Editing a nanobody against a Micromonosporaceae endonuclease-like protein

The target was a Micromonosporaceae protein containing a type II restriction endonuclease-like domain, and the sequence used may be just one domain of it. The site comprised two helical stretches and nearby loops, including the one running toward the C-terminus.

Target sequence: MTDFQRAVHRRLTAAGLRAVPQFRIGNFKVDFMIATPDGRRLAVECDGDSYHGAEAFAHDLRRQAILERVGNCVFVRLRASVFHRDPDAAMRPVWERAEELGLIVTSRADT

Starting nanobody (VHH, 113 residues): QVQLQESGGGLVQPGGSLRLSCAASGTTVRSYLMGWYRQAPGKERELVASIWRRGRTNYAESVEGRFTISRDNVKNTLYLQMNSLKPEDTAMYYCRDVVKESWGQGTQVTVSS

A model of the two together, with the target as the first chain:
């Protein structure tokens, strides 16, 4: 995991969300996956600061659309530059989606 | 700077009730996720109850139906109503702003005959 991914994972864990790193859906992998009791999933992608060309960006959007339909998941994408500038603000969409999906906070507390 | 101060702990007989309070400053109790945690001697700190920004709540199985988490946005205070207390509820209770990773100092609850 990159330092960015580790920082995001720590915050997910601190919030009591059980995030599976490098989760596979068919031939695809997502950086973090959090399941709901009803089978819906929250995928969190940690994107770098740049896309290299329109083809790579379009490919990423097509991949996400397939995974959302087939994998029954909702995506939140985080950019490294946004996260490093204000990690609390960058994580807000994650918390909003987690509440909307009814994600269960684990009983264990971090120290 | 986030500051959380718990109060309302004490000694109570089995079957009794207590209401814990957590006064917040530097944050609001309408944070994305607020929670009550407890730690008994020799055990790990565990989540007791949590409340999300829009009001969704979760409870540990061991307290479900006996404890109620709530908040007062005007007083900026988080509450834990604890009913039907048992000796196994004896612990130091902590308030937490989970997503800001801030802890209170704790308040002791002791359930003993």
């Amino acid at each position: 995991m990159t330092d960015f991914q580790r920082a995001v994972h720590r915050r997910l864990t601190a919030a009591g969300l059980r995030a599976v790193p490098q989760f596979r859906i068919g031939n695809f992998k997502v950086d973090f996956m959090i399941a709901t009791p009803d089978g819906r999933r929250l995928a969190v992608e940690c994107d770098g600061d740049s896309y290299h060309g329109a083809e790579a960006f379009a490919h990423d959007l097509r991949r996400q659309a397939i995974l959302e339909r087939v994998g029954n998941c909702v995506f939140v994408r985080l950019r490294a530059s946004v996260f490093h500038r204000d990690p609390d603000a960058a994580m807000r969409p994650v918390w909003e989606r987690a509440e909307e999906l009814g994600l269960i906070v684990t009983s264990r507390a971090d120290t | 700077q986030v500051q959380l101060q718990e109060s309302g702990g004490g000694l109570v007989q089995p079957g009794g009730s207590l209401r814990l309070s957590c006064a917040a400053s530097g944050t609001t109790v309408r944070s994305y996720l607020m929670g009550w945690y407890r730690q008994a001697p020799g055990k790990e700190r565990e989540l007791v109850a949590s409340i999300w920004r829009r009001g969704r709540t979760n409870y540990a199985e061991s307290v479900e139906g006996r404890f109620t988490i709530s908040r007062d946005n005007v007083k900026n205070t988080l509450y834990l109503q604890m009913n039907s207390l048992k000796p196994e509820d004896t612990a130091m209770y902590y308030c937490r702003d989970v997503v800001k990773e801030s802890w209170g100092q704790g308040t002791q609850v002791t359930v003993s005959s």

None of these binders was made or assayed; all structures and outcomes were computed. Numbering runs sequentially along each chain, without an antibody scheme. Target residues are labelled as such, and all others belong to the nanobody.

1. The first round made Ser50Thr in CDR2, where serine only grazed target Val105. The predicted effect on binding was positive, and the variant became the working design. Threonine held no steady target contact in this model, and Trp52 lost its packing against target Trp95, so the contacts did not explain the gain. The β-branched side chain may have steadied its own strand.

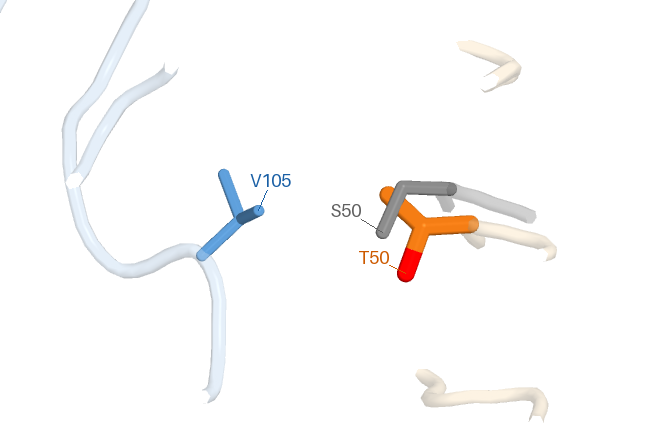
Ser50Thr near target Val105, with the old side chain in gray, the new one in orange and the target in blue. The close-ups each come from a single predicted structure, whose polar contacts are dashed; a bond that most other predictions lack is treated as absent in the text.

2. Arg54Lys changed a CDR2 residue that lay against target Glu99, hydrogen-bonded to it through its own backbone, and formed salt bridges with target Glu99 and Glu100. The variant was expected to bind about as avidly as the working design and was not kept. Lysine preserved the packing and backbone bond but lost both salt bridges, suggesting that those charge pairs added little.

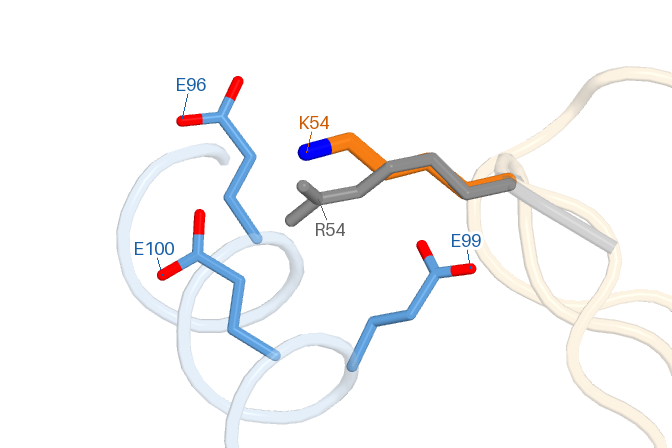
Arg54Lys beside target Glu96, Glu99 and Glu100.

3. Arg96Met replaced a CDR3 arginine that hydrogen-bonded to the backbone of target Ala14. With this edit, predicted binding was greatly diminished, and arginine stayed. The nanobody could not be placed reliably, leaving no new contacts to inspect. Methionine's side chain cannot donate a hydrogen bond, so the edit plausibly removed an anchor.

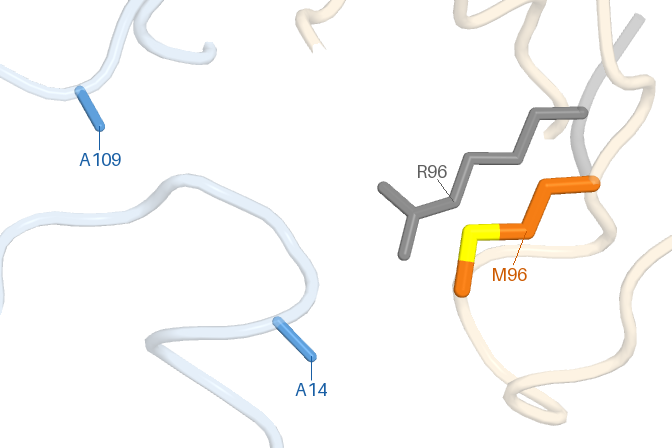
Arg96Met with target Ala14 and Ala109.

4. Tyr32Arg altered CDR1, where the ring rested on target Arg92, Trp95 and Glu96. Modelled with the target, the variant seemed a far weaker binder and was dropped. No dependable arrangement of the complex emerged. A long, positively charged side chain may have been unwelcome so near target Arg92.

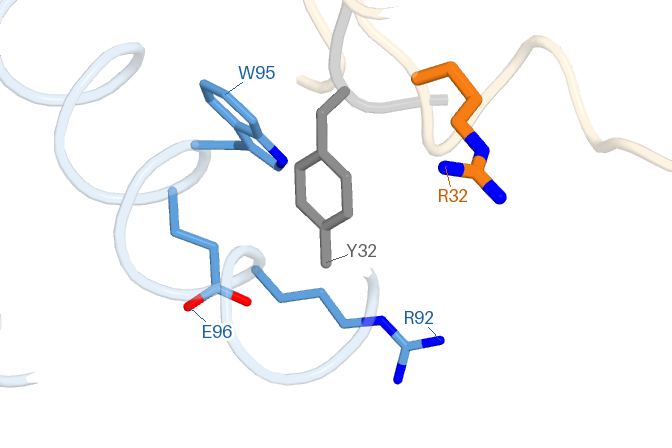
Tyr32Arg laid onto the earlier design's pose, with target Arg92, Trp95 and Glu96.

5. Tyr32Pro took the same ring away from the same three partners. Its computed effect on binding was roughly neutral, so the working design was unchanged. Proline touched only target Trp95, while Lys100 gained a salt bridge with target Asp88. Either tyrosine's wider contact was dispensable or the new bridge made up for it.

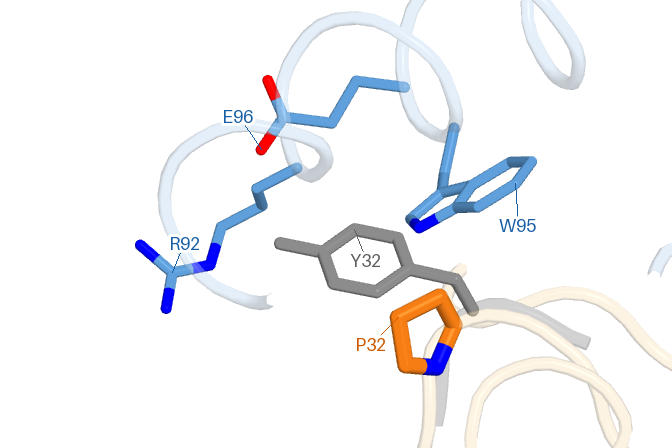
Tyr32Pro beside target Arg92, Trp95 and Glu96.

6. Trp52Tyr swapped the CDR2 aromatic that sat against target Ala98 and Glu99. The variant was predicted to bind less avidly and was set aside. Tyrosine kept both partners, and Gly55 and Arg56 even gained hydrogen bonds to target Glu99, so the contacts gave no clear reason. Perhaps the larger, more hydrophobic indole covered this helix end better.

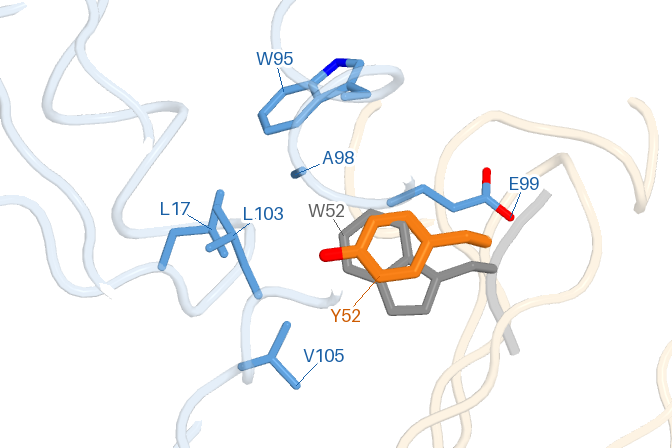
Trp52Tyr among target Trp95, Ala98, Glu99 and Val105.

7. Glu101Tyr changed a CDR3 residue that leaned on target Ala14. In its presence, modelled binding appeared diminished, and glutamate was retained. Tyrosine reached target Arg11 as well as Ala14, but the extra contact did not pay. Losing a negative charge near target Arg10 and Arg11 was a possible cause, since Glu101 had paired with the former in the starting model.

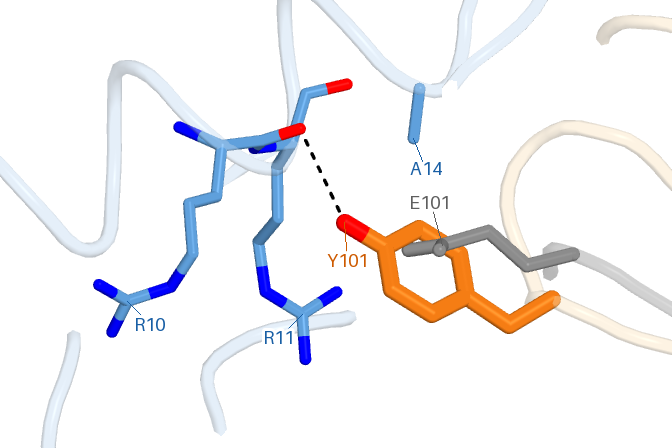
Glu101Tyr with target Arg10, Arg11 and Ala14.

8. Val98Trp replaced a CDR3 valine in contact with target Ala15. The modelled variant came out as a much weaker binder and was discarded. It had no trustworthy position on the target, possibly because the indole needed more room than this spot offered.

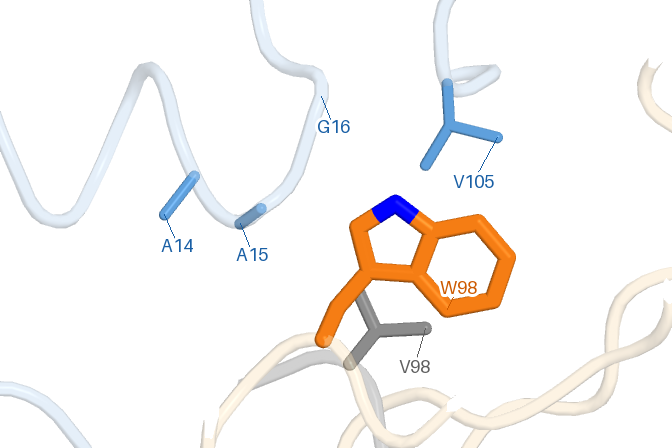
Val98Trp near target Ala14, Ala15, Gly16 and Val105.

9. Arg53Leu edited a CDR2 residue that only brushed target Glu99. The predicted effect was about neutral, and the edit was not carried forward. The backbones of Leu53 and Gly55 now bonded to target Glu99, Thr50 met target Val105, and Trp52 regained target Trp95. These additions brought no evident benefit, and the arginine's charge seemed unnecessary.

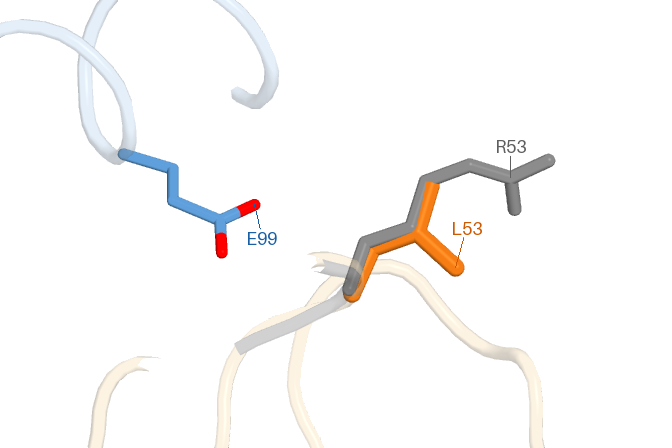
Arg53Leu next to target Glu99.

10. This round combined Tyr32Pro, Arg54Lys and Thr57Ile. Tyr32 had covered target Arg92, Trp95 and Glu96, Arg54 had paired with target Glu99 and Glu100, and Thr57 in CDR2 had no lasting target contact. The variant was expected to bind more avidly and became the working design. Pro32 kept only target Trp95, Lys54 held target Glu99 without salt bridges, and Ile57 found no steady partner. Gly55 and Arg56 gained backbone hydrogen bonds to target Glu99, and Arg56 also settled against it. The first two edits had been neutral singly, so Ile57 or the combination may have shaped CDR2 favorably, but no one edit could be credited.

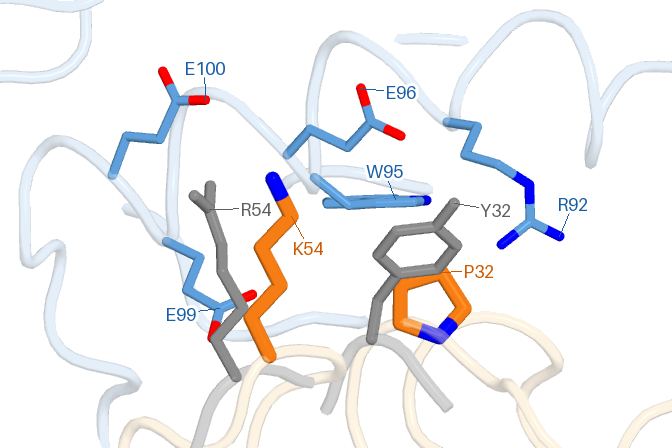
Arg54Lys and Tyr32Pro with target Arg92, Trp95, Glu96, Glu99 and Glu100.

11. Trp52Tyr, Arg53Gly and Val98Trp came together. Trp52 had lain against target Trp95, Ala98 and Glu99, Arg53 had skimmed target Glu99, and Val98 had touched target Ala15. With these edits, computed binding fell sharply, and none was kept. The complex was too uncertain to read. Two of the edits had already hurt on their own, so glycine's share could not be judged.

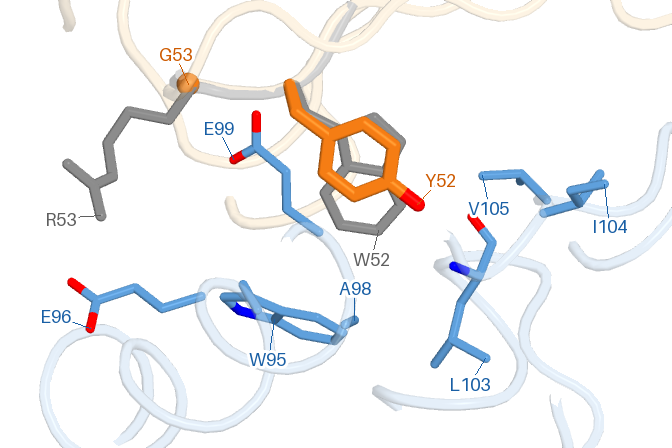
Trp52Tyr and Arg53Gly overlaid on the earlier design's pose, near target Trp95, Ala98 and Glu99.

12. The reversions Pro32Tyr and Lys54Arg were joined by Arg56Leu. Pro32 had contacted target Trp95, Lys54 and Arg56 had both packed and bonded with target Glu99, and Arg56 had also touched target Gly102. In the model, this variant seemed a weaker binder and was not adopted. Tyr32 recovered its three partners, Arg54 bridged to target Glu100, and Leu56 kept the old arginine's contacts. Losing positive charge at position 56 may have mattered, but the round did not isolate it.

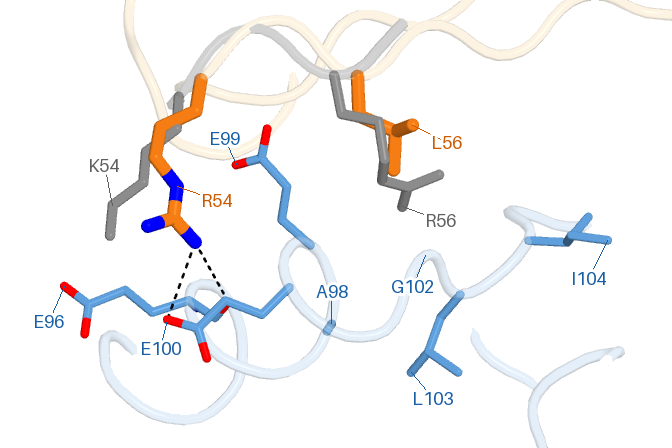
Arg56Leu and Lys54Arg beside target Glu99, Glu100 and Gly102.

13. Arg56Tyr was tried alone, at the CDR2 residue that lay across target Glu99 and Gly102 and bonded to the former through its backbone. The predicted effect was strongly negative, so arginine remained. No convincing bound arrangement was found. A rigid, uncharged ring probably suited this acidic helix end poorly.

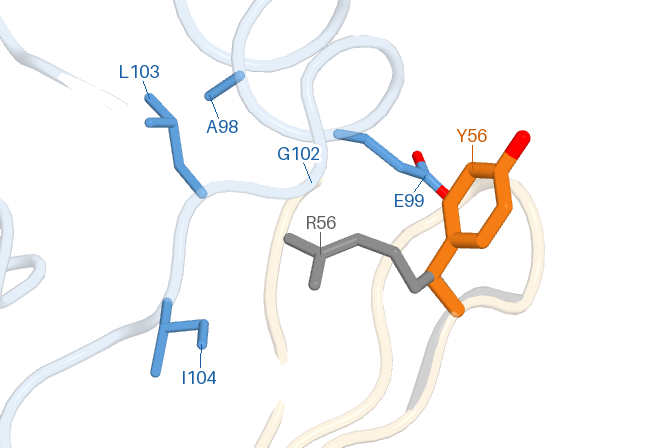
Arg56Tyr placed on the earlier design's pose, with target Glu99, Gly102 and Leu103.

14. Arg56Lys kept the positive charge at that same contact with target Glu99 and Gly102. The variant was expected to bind less avidly and was passed over. Lysine retained the backbone bond and packing at target Glu99 but lost target Gly102. Charge alone was apparently insufficient, and arginine's reach and flat guanidinium group may have counted too.

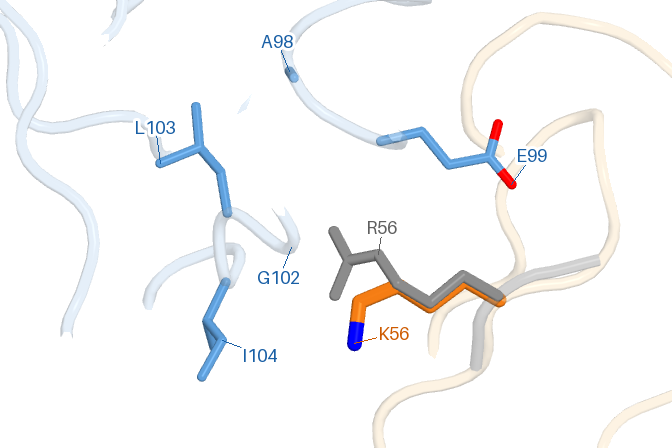
Arg56Lys near target Glu99, Gly102 and Leu103.

15. Val98Asn put an amide where valine had rested on target Ala15. In its presence, predicted binding appeared enhanced, and the edit joined the working design. Asparagine kept the packing and added a hydrogen bond to that alanine's backbone. This was the likely source of the gain: a compact polar side chain could satisfy an exposed backbone group without tryptophan's bulk.

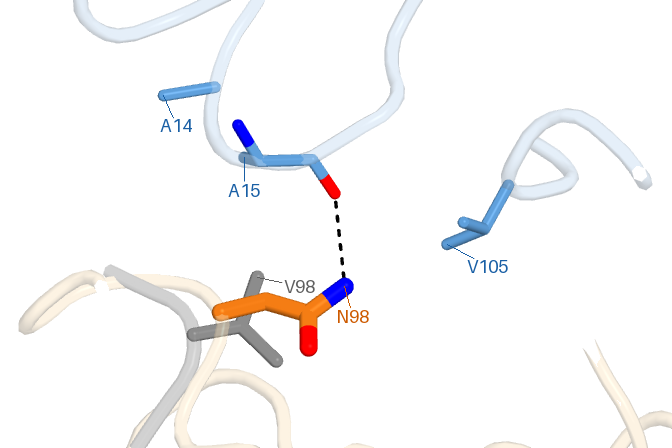
Val98Asn with target Ala14, Ala15 and Val105.

16. Thr50Val, Arg56Trp and Asn98Gly were made at once. Thr50 by now sat against target Val105, Arg56 engaged target Glu99 and Gly102, and Asn98 bonded to target Ala15. The modelled variant looked a far weaker binder and was rejected. It lacked a reliable placement. Another aromatic at position 56 and removal of the Asn98 amide were both reasonable suspects, though their effects could not be separated from that of Thr50Val.

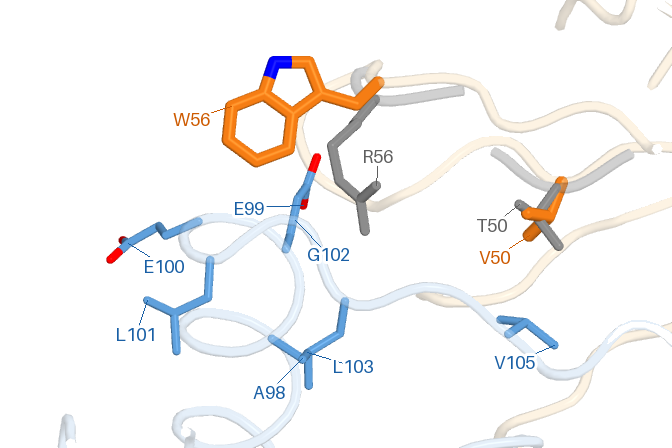
Arg56Trp and Thr50Val superimposed on the earlier design's pose, with target Glu99, Gly102 and Val105.

17. Pro32Leu, Trp52Lys and Arg96Ile changed one residue in each CDR. Pro32 had touched target Trp95, Trp52 had covered target Ala98 and Glu99, and Arg96 had bonded to the backbone of target Ala14. The computed effect was severely negative, and the working design stood. No credible complex resulted. Losing Arg96 might have sufficed, as in round 3, but the other edits could have contributed.

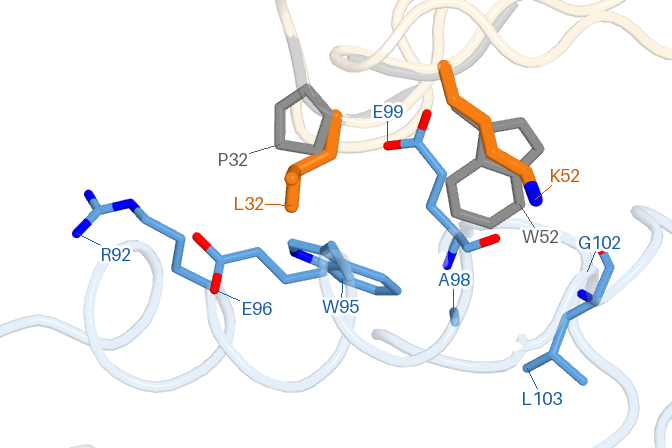
Trp52Lys and Pro32Leu laid onto the earlier design's pose, near target Trp95, Ala98 and Glu99.

18. Asn58Pro changed a CDR2 residue with only glancing contact to target Leu103 and Ile104. The variant was predicted to bind far less avidly and was abandoned. Its position on the target was unresolved. Such slight contacts hardly explained the loss; more likely proline, with its restricted backbone and missing amide hydrogen, distorted the strand.

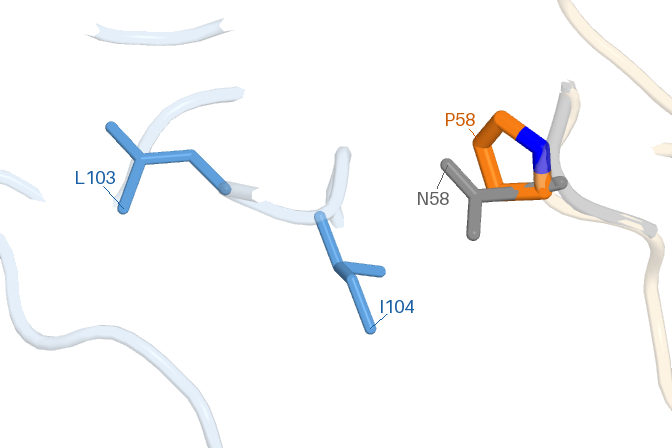
Asn58Pro overlaid on the earlier design's pose, beside target Leu103 and Ile104.

19. Thr50Asn replaced the threonine lying against target Val105. With this edit, modelled binding appeared essentially unaffected, and threonine stayed. Asparagine made the same contact, which suggested that β-branching was not required and that being a little larger than serine might be enough.

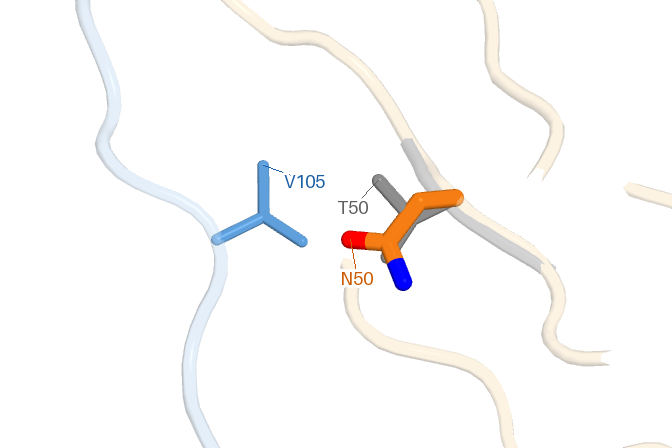
Thr50Asn next to target Val105.

The best design overall came from round 15 and carried Tyr32Pro, Ser50Thr, Arg54Lys, Thr57Ile and Val98Asn. It was predicted to bind far better than the starting nanobody, with a confidently modelled interface.

Final sequence: QVQLQESGGGLVQPGGSLRLSCAASGTTVRSPLMGWYRQAPGKERELVATIWRKGRINYAESVEGRFTISRDNVKNTLYLQMNSLKPEDTAMYYCRDNVKESWGQGTQVTVSS

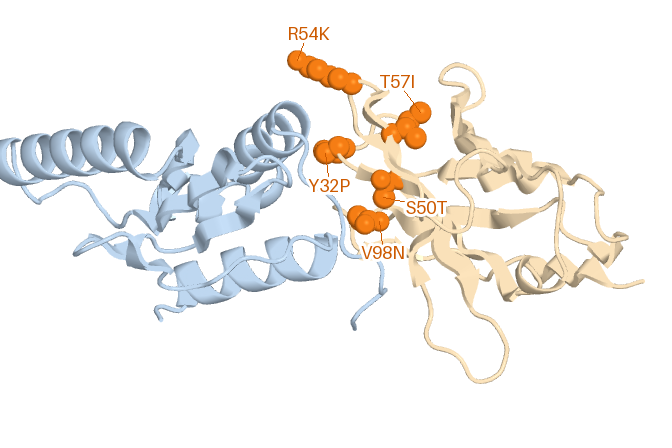
The whole final complex, with the target in pale blue, the nanobody in pale orange and side chains that differ from the start as orange spheres.

At the target's first helix, the predictions favored hydrogen bonds from CDR3 side chains to the backbone: Arg96 to target Ala14, and a compact Asn98 to target Ala15. They also preferred an acidic Glu101, which paired with target Arg10 in the final model. Around target Ala98 to Gly102, they favored tryptophan at position 52 and arginine at 56, with the backbone of residues 54 to 56 bonding to target Glu99. Position 32 accepted proline or tyrosine against target Trp95, and position 50 accepted threonine or asparagine against target Val105. Arginine seemed optional at positions 53 and 54.

Other contacts in the final model were never probed by edits. Leu33, Tyr37, Arg45, Leu47 and Trp103 lined the target's loop from Val105 to Ala109, and Val99 met target Trp95. Glu44 and Lys100 formed salt bridges with target Arg108 and Asp88, respectively.

The predictions disfavored replacing Arg96, Arg56 or Trp52, even with a similar residue at the latter two. They also argued against arginine at position 32, proline at 58, tryptophan at 98 and tyrosine at 101. Extra contacts alone were a poor guide, since several variants gained them with no improvement in predicted binding.